The target was the disintegrin domain of GON-1, a disintegrin and metalloproteinase with thrombospondin motifs from Caenorhabditis elegans. Its site combined a stretch of strand with neighbouring loops and was engaged by an antibody Fv.

Target sequence: FVRDEPGKKYDAHQQCKFVFGPASELCPYMPTCRRLWCATFYGSQMGCRTQHMPWADGTPCDESRSMFCHHGACVRLAPESLTKI

Starting Fv: VH: QVQLVESGGGVVRPGRSLRLSCAASGFTISRNNMNWVRQAPGKGLEWVAYIRFDGGDKYYRDSVKGRFTISRDDSKNTLYLQMNSLRTEDTAVYYCARADALEDSYDDSFMVMDVWGLGTTVTVSS VL: DIVMTQSPLSLSVTPGEPASISCRSSQSIKEGGYSALLDWYLQKPGHSPQLLIYLVSNRLSGVPDRFSGSGSGTEYTLKISRVEAEDVGVYYCMQSLFVPFTFGQGTKLEIK

Folding the sequences together gives this model.
């Protein structure tokens, strides 16, 4: 069987929308992967809050999508992160 | 040996434009969020703008939004601030600052402005 | 915008004596049980700002241990246990949980 990596389907912005609602977006000034920090807007003010969980495994953690989150760290994952039957 | 050096400041009339540069040495900015912070003569520090390490997100204080543009050129290891429609209130020393992930005492990390440049002076006067 | 209010705005201290600077935020700058996003900077006369204390209480490498930071909620304190001549300058607190990032007004430390 194959283990899904939910971060391949839903990037960090989408994960924020699932947790805090459709107006939420990824907080742009927090480190990646270790904790999911999500932006909340009050007019021109933006603050960040978190659910105390890491980004989902497989989530791209850079703009070029060459690095991905794995157990709270932003790494270049080898294909071995997928397990075949 | 880690250093940030700003340039491009000068004296201009209101309504004109300037482009500030911030050259990094001793490290590559490609991994760092970058900021501009300014200080009016005899006044305190004021954050101006932010750009994410990959260029993905940019934020500005309201008083400069629509007039200033932060940008980066990682191949030149340089941060920029394009300042249009300058006002007398924009008169200040402008600093660039590197943000890096620093760990707290609980092993979580946050972005902190740990390296600041030397500053470049912008004077807007009629 | 989050207002950061420093007190006092000016300090004159005899060398070897302690100094204490407070910083109050207009709302909590702490989220999720993690450290508050509160940093302290020193700007020495004629120099650019330098980081001293990050995330409330963590000294940057090379900062003397006579500097310490504490606080929680909306109230934060920078203490210097024994002021030395090299400590003169303007001290700023800054919050980075909310955009725009905001600094306190600054506290000028002078030697008597």
């Amino acid at each position: 069987f194959v283990r899904d990596e939910p971060g391949k389907k839903y990037d960090a912005h989408q994960q924020c929308k699932f947790v805090f609602g459709p107006a939420s977006e990824l907080c742009p000034y927090m480190p990646t992967c270790r904790r999911l920090w999500c932006a909340t807007f009050y007019g021109s003010q933006m603050g960040c809050r978190t659910q105390h969980m890491p980004w989902a495994d497989g989530t791209p953690c850079d703009e070029s999508r060459s690095m991905f989150c794995h157990h709270g760290a932003c790494v270049r994952l080898a294909p071995e992160s997928l397990t075949k039957i | 040996q880690v250093q940030l050096v700003e340039s491009g400041g000068g004296v201009v009339r209101p309504g004109r434009s300037l482009r500030l540069s911030c050259a990094a040495s001793g490290f590559t900015i490609s991994r760092n969020n970058m900021n501009w912070v300014r200080q009016a003569p005899g006044k305190g520090l004021e954050w101006v703008a932010y750009i994410r390490f990959d260029g993905g997100d940019k934020y500005y204080r309201d008083s400069v939004k629509g007039r200033f543009t932060i940008s980066r050129d990682d191949s030149k290891n340089t941060l920029y601030l394009q300042m249009n429609s300058l006002r007398t209130e924009d008169t200040a020393v402008y600093y660039c600052a590197r943000a890096d992930a620093l760990e707290d005492s609980y092993d979580d990390s946050f972005m902190v402005m740990d390296v600041w440049g030397l500053g470049t002076t912008v004077t807007v006067s009629s | 915008d989050i207002v950061m209010t420093q007190s006092p705005l000016s300090l004159s201290v005899t060398p070897g004596e302690p100094a204490s600077i407070s910083c109050r935020s207009s709302q909590s700058i702490k989220e999720g049980g993690y450290s508050a996003l509160l940093d302290w900077y020193l700007q020495k006369p004629g120099h650019s700002p330098q980081l001293l204390i990050y995330l409330v209480s963590n000294r940057l490498s090379g900062v003397p241990d006579r500097f310490s930071g504490s606080g929680s909620g909306t109230e934060y304190t920078l203490k210097i246990s024994r002021v030395e001549a090299e400590d003169v300058g303007v001290y700023y607190c800054m919050q980075s949980l909310f955009v725009p990032f905001t600094f306190g007004q600054g506290t000028k430390l002078e030697i008597k």

Residues are numbered sequentially along each chain, not by an antibody scheme. Binder residues are marked heavy or light, and unmarked residues belong to the target. All structures were computed rather than measured, as was the effect of each mutation.

In the starting complex, CDR-H2 lay against target P28 and Y29 and reached E63, while CDR-H3 met M30, P31, R34, R35 and W37. CDR-L1 covered the surface around W37, and CDR-L3 ran beside Y29 and the strand from Q45 to C48. Each step mutated the template, the best design up to that point, which was at first the starting Fv.

Heavy F53K gave a poorer predicted binder. The CDR-H2 phenylalanine had only grazed target C61 and D62. A lysine might seem suited to this acidic loop, but the variant could not be placed reliably, so no new contacts were available to explain the loss.

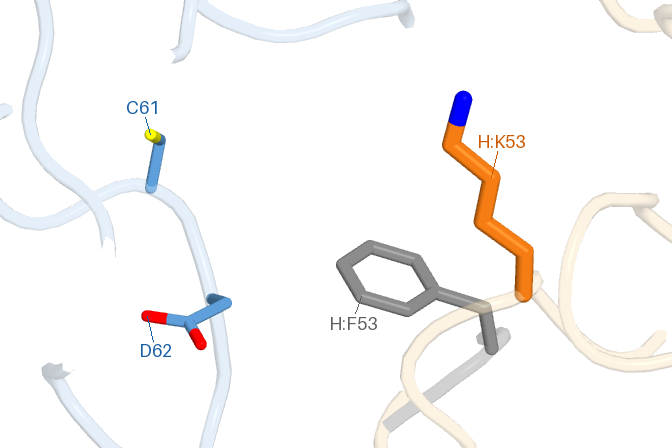
Heavy F53K beside target C61 and D62, with the old side chain in gray, the new one in orange and target residues in blue. Here and below, any dashes link polar atoms that lie close in one sampled model; the text counts only contacts that most of the models share.

Heavy M111V + light E31Q was predicted to bind far worse. Heavy M111 in CDR-H3 had rested on M30 and P31, and light E31 in CDR-L1 on W37 and R49. Valine has less reach than methionine, and glutamine removes a negative charge beside an arginine. Either could have mattered, but the mutations were not separated and the resulting complex was uncertain.

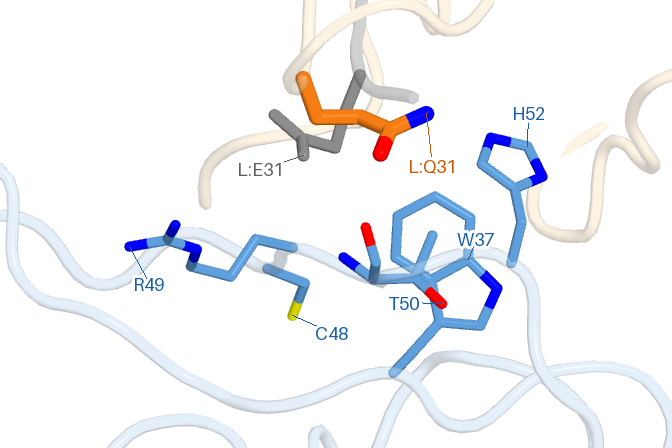
Light E31Q with target W37, C48, R49, T50 and H52.

With heavy R52H, predicted binding was worse. The CDR-H2 arginine had lain at the edge of L26 and P28, and no dependable arrangement emerged for the histidine variant. Such faint starting contacts did little to explain the result.

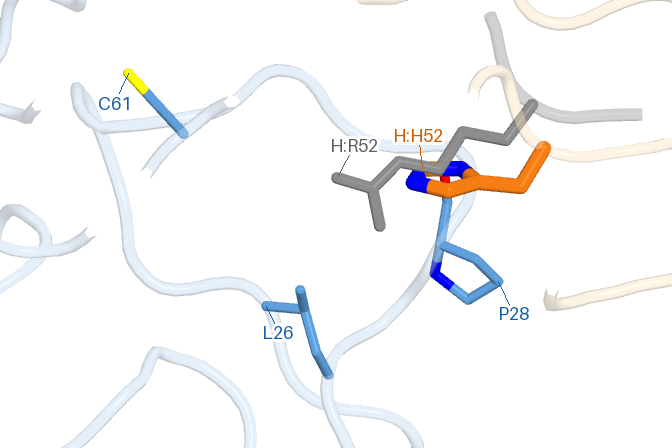
Heavy R52H with target L26, P28 and C61.

The CDR-L3 pair light S96I + F98Y produced a far poorer predicted binder. Light S96 had just reached Y29, whereas light F98 had lain along Q45, M46 and G47. Added bulk at either position may have disturbed the fit of the loop, but the variant's placement was too doubtful to show this, and neither mutation could be blamed alone.

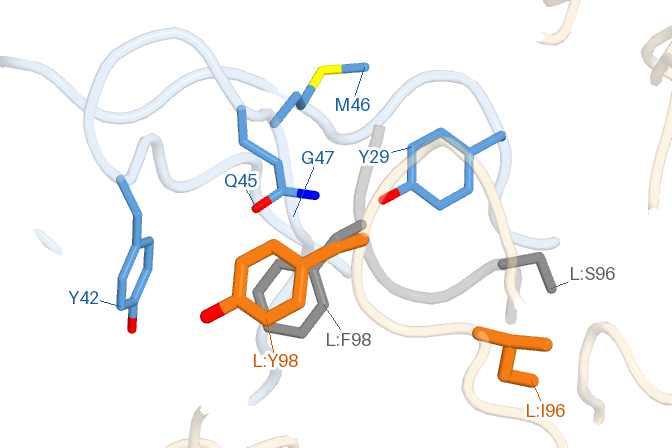
Light S96I + F98Y with target Y29, Y42, Q45, M46 and G47.

Heavy A101E was predicted to bind better and became the template. The CDR-H3 alanine had scarcely reached P31, while the longer glutamate packed against it. Its methylene groups probably supplied useful contact with the proline ring, and its charge may have suited nearby R34, although no salt bridge appeared at this step. The gain came despite light L97 losing contact with C48 and light F98 with M46.

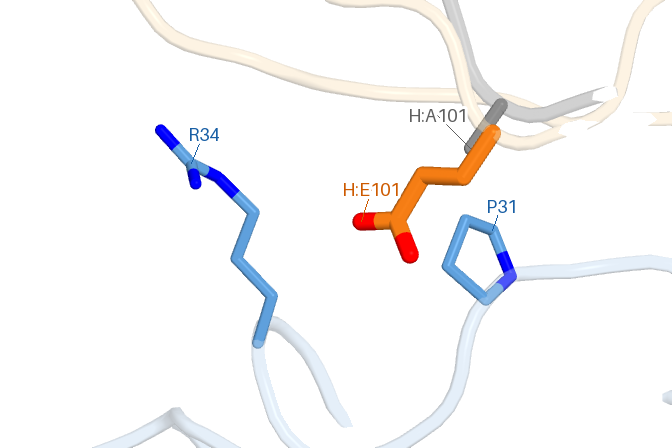
Heavy A101E with target P31 and R34.

Light V99L, in CDR-L3, made a better predicted binder and was carried forward alongside heavy A101E. Like valine, leucine lay against Y29 and M46 and formed a main-chain hydrogen bond with the M46 backbone. Since the partners were unchanged, a closer fit to this hydrophobic patch was a plausible reason. Elsewhere, heavy D74 came near the similarly charged E63, which was unlikely to have helped.

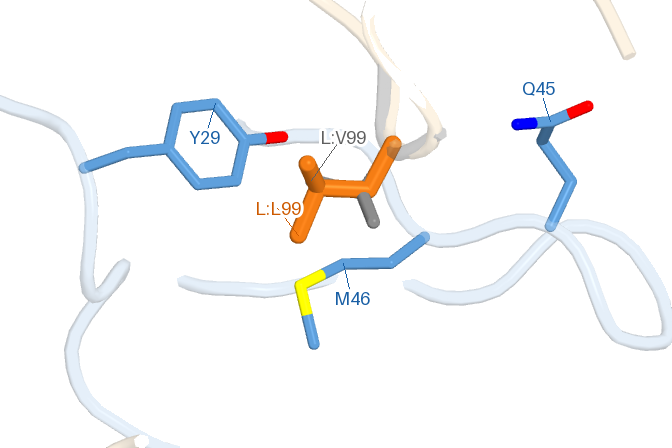
Light V99L with target Y29, Q45 and M46.

Light L97V, in the same loop, was predicted to bind far worse. Its backbone hydrogen bond to Y29 survived, but heavy R52 lost its packing against P28, and heavy F110 against M30. Heavy D54 replaced heavy D74 as the acid close to E63 and hydrogen-bonded to that residue's backbone. These scattered changes suggested that the leucine helped to seat the Fv as a whole.

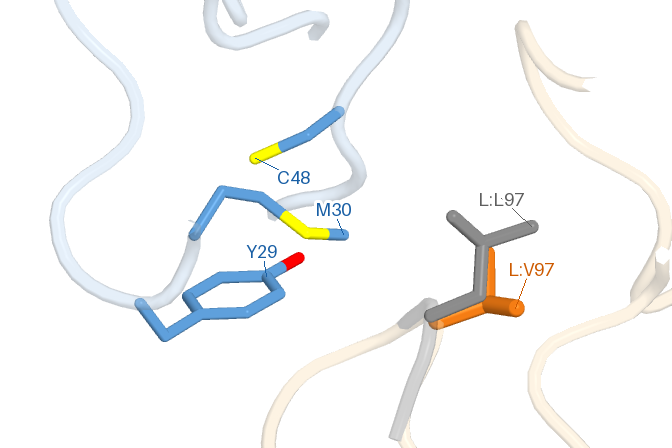
Light L97V with target Y29, M30 and C48.

A poorer predicted binder resulted from light F98I. The phenylalanine had spanned Q45 and G47, whereas isoleucine retained only Q45. A flat ring can lie over the backbone exposed at a glycine, which a branched aliphatic side chain probably did less well.

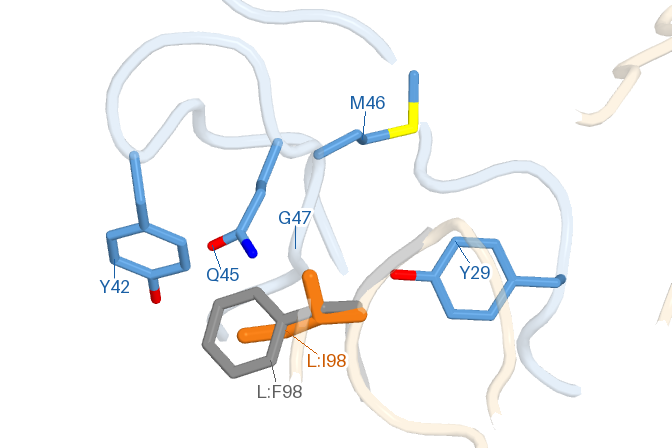
Light F98I with target Y29, Y42, Q45, M46 and G47.

Light L99F was predicted to bind worse. Phenylalanine kept the packing against Y29 and M46 and the backbone hydrogen bond, so the contacts did not account for the decline. With both valine and phenylalanine ranking below leucine, the position appeared to select for size and shape as well as hydrophobicity.

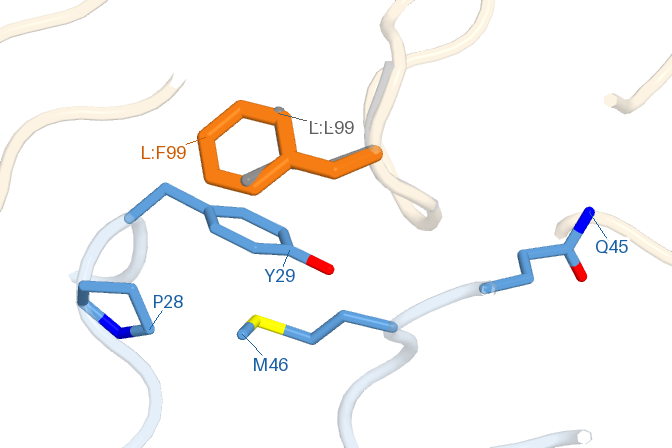
Light L99F with target P28, Y29, Q45 and M46.

Light Y34F left predicted binding about the same, and the template was retained. Removing the hydroxyl from this CDR-L1 residue abolished hydrogen bonds to target R35 and H52, while the ring stayed against R35, W37, T50 and H52. Those bonds seemed to add little, perhaps because water could satisfy the same groups.

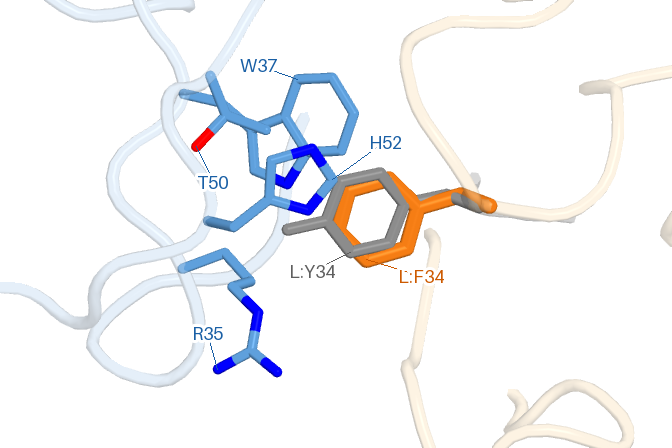
Light Y34F with target R35, W37, T50 and H52.

Heavy F110V made essentially no difference to predicted binding and was not kept. The CDR-H3 ring had covered M30 and W37, whereas valine only brushed P31. Heavy E101 gained a salt bridge with R34, and heavy D54 a hydrogen bond to the E63 backbone, while hydrogen bonds from heavy D107 to R34 and light Y34 to R35 disappeared. Gains and losses may have balanced.

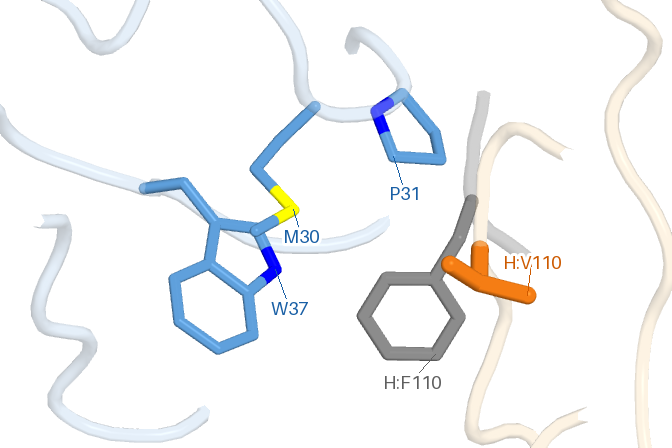
Heavy F110V with target M30, P31 and W37.

At the same position, heavy F110P gave a poorer predicted binder. Proline made only marginal contact with M30 and P31. Heavy R52 came away from P28, although light L97 gained a backbone hydrogen bond with C48. Because valine had been tolerated, proline's constrained backbone and missing amide hydrogen were likelier causes than loss of the aromatic ring.

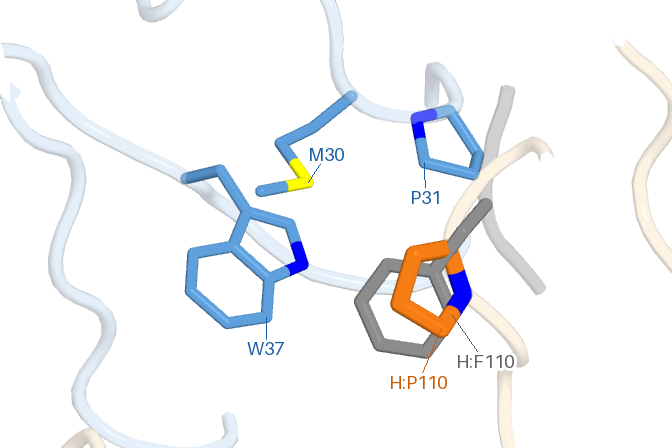
Heavy F110P with target M30, P31 and W37.

Heavy F110T + light Y34M was predicted to bind better, and both mutations entered the template. Threonine gave up M30 and W37 and only skimmed P31. Methionine kept the packing against R35 and W37 but lost the tyrosine's hydrogen bonds and its contacts with target T50 and H52. Meanwhile, heavy E101 formed a salt bridge with R34, heavy E103 settled against the same arginine, and light E31 hydrogen-bonded to the T50 backbone. Replacing the rings may have let these glutamates engage more closely, but neither mutation could be credited alone.

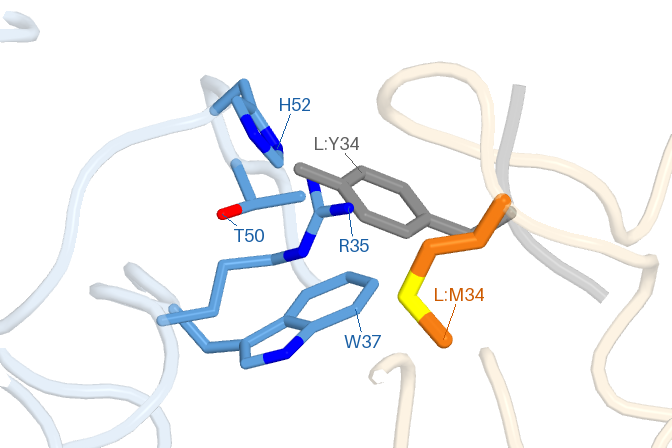
Light Y34M with target R35, W37, T50 and H52.

Heavy D107P + light E31D yielded a far poorer predicted binder. Heavy D107 in CDR-H3 had been only loosely in touch with R34, and the proline made a backbone hydrogen bond to R35. The shorter light D31 lost the glutamate's packing against W37 and R49 and its bond to T50. Heavy Y50 and heavy R52 also withdrew from P28, and heavy E101 replaced heavy E103 in packing against R34. Lost reach in CDR-L1 was a plausible cause, though the proline could have contributed.

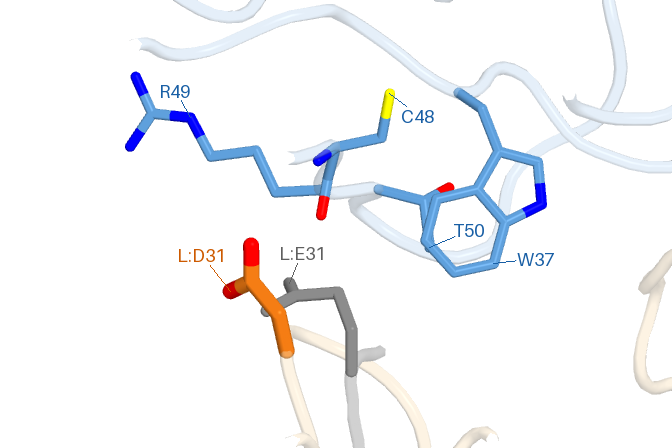
Light E31D with target W37, C48, R49 and T50.

With light G32Y, the design was predicted to bind worse. The glycine's backbone had hydrogen-bonded to R35, whereas tyrosine lost that bond and made only glancing contact with target H52. Glycine may have allowed a CDR-L1 conformation that a bulky residue could not adopt.

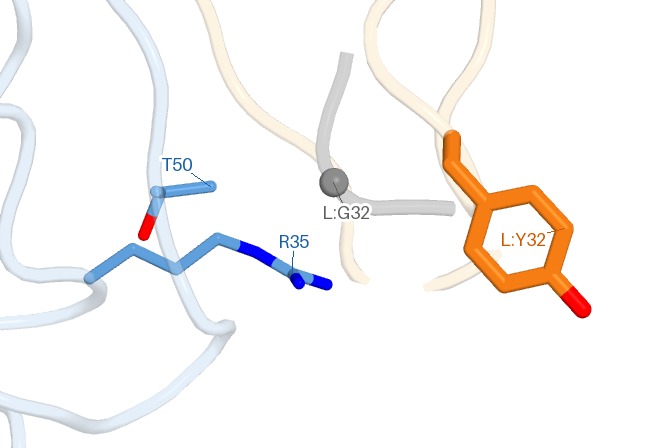
Light G32Y with target R35 and T50.

The best design overall carried heavy A101E + F110T and light Y34M + V99L. It was a far better predicted binder than the starting Fv, and its interface was modelled with confidence.

Final Fv: VH: QVQLVESGGGVVRPGRSLRLSCAASGFTISRNNMNWVRQAPGKGLEWVAYIRFDGGDKYYRDSVKGRFTISRDDSKNTLYLQMNSLRTEDTAVYYCARADELEDSYDDSTMVMDVWGLGTTVTVSS VL: DIVMTQSPLSLSVTPGEPASISCRSSQSIKEGGMSALLDWYLQKPGHSPQLLIYLVSNRLSGVPDRFSGSGSGTEYTLKISRVEAEDVGVYYCMQSLFLPFTFGQGTKLEIK

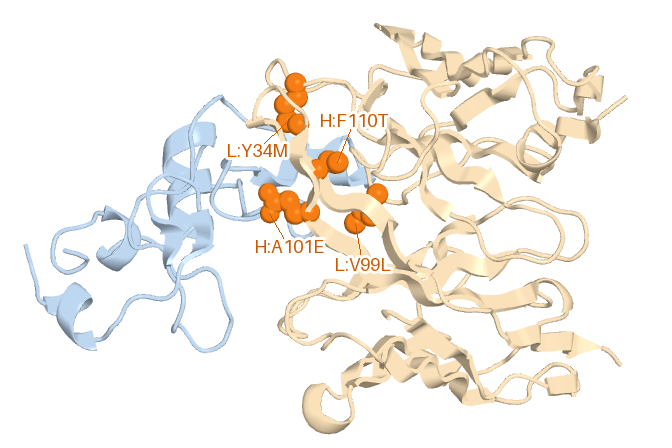
The whole final complex, with the target in pale blue, the binder in pale orange and the side chains that differ from the start as orange spheres.

Taken together, the predictions favored well-fitted hydrophobic contacts bordered by acidic side chains. Along Y29 and the target strand, they preferred leucine at light 97 and light 99, both of which also made backbone hydrogen bonds, and phenylalanine at light 98. Heavy Y50 and heavy Y59 covered P28, and heavy M111 lay on M30 and P31, although none was varied alone. Near the target's arginines, the favored design used long acidic side chains, with glutamates at heavy 101 and heavy 103 for R34 and at light 31 beside R49, while heavy D108 paired with R35. Aromatic rings were dispensable at heavy 110 and light 34, where threonine and methionine were favored as a pair.

The predictions disfavored β-branched replacements in CDR-L3, phenylalanine at light 99, proline at heavy 110, tyrosine in place of light G32, and the substitutions tried at heavy R52 and heavy F53, however slight their initial contacts. Shortening or neutralizing light E31 also appeared best avoided, though each was tested only alongside another mutation.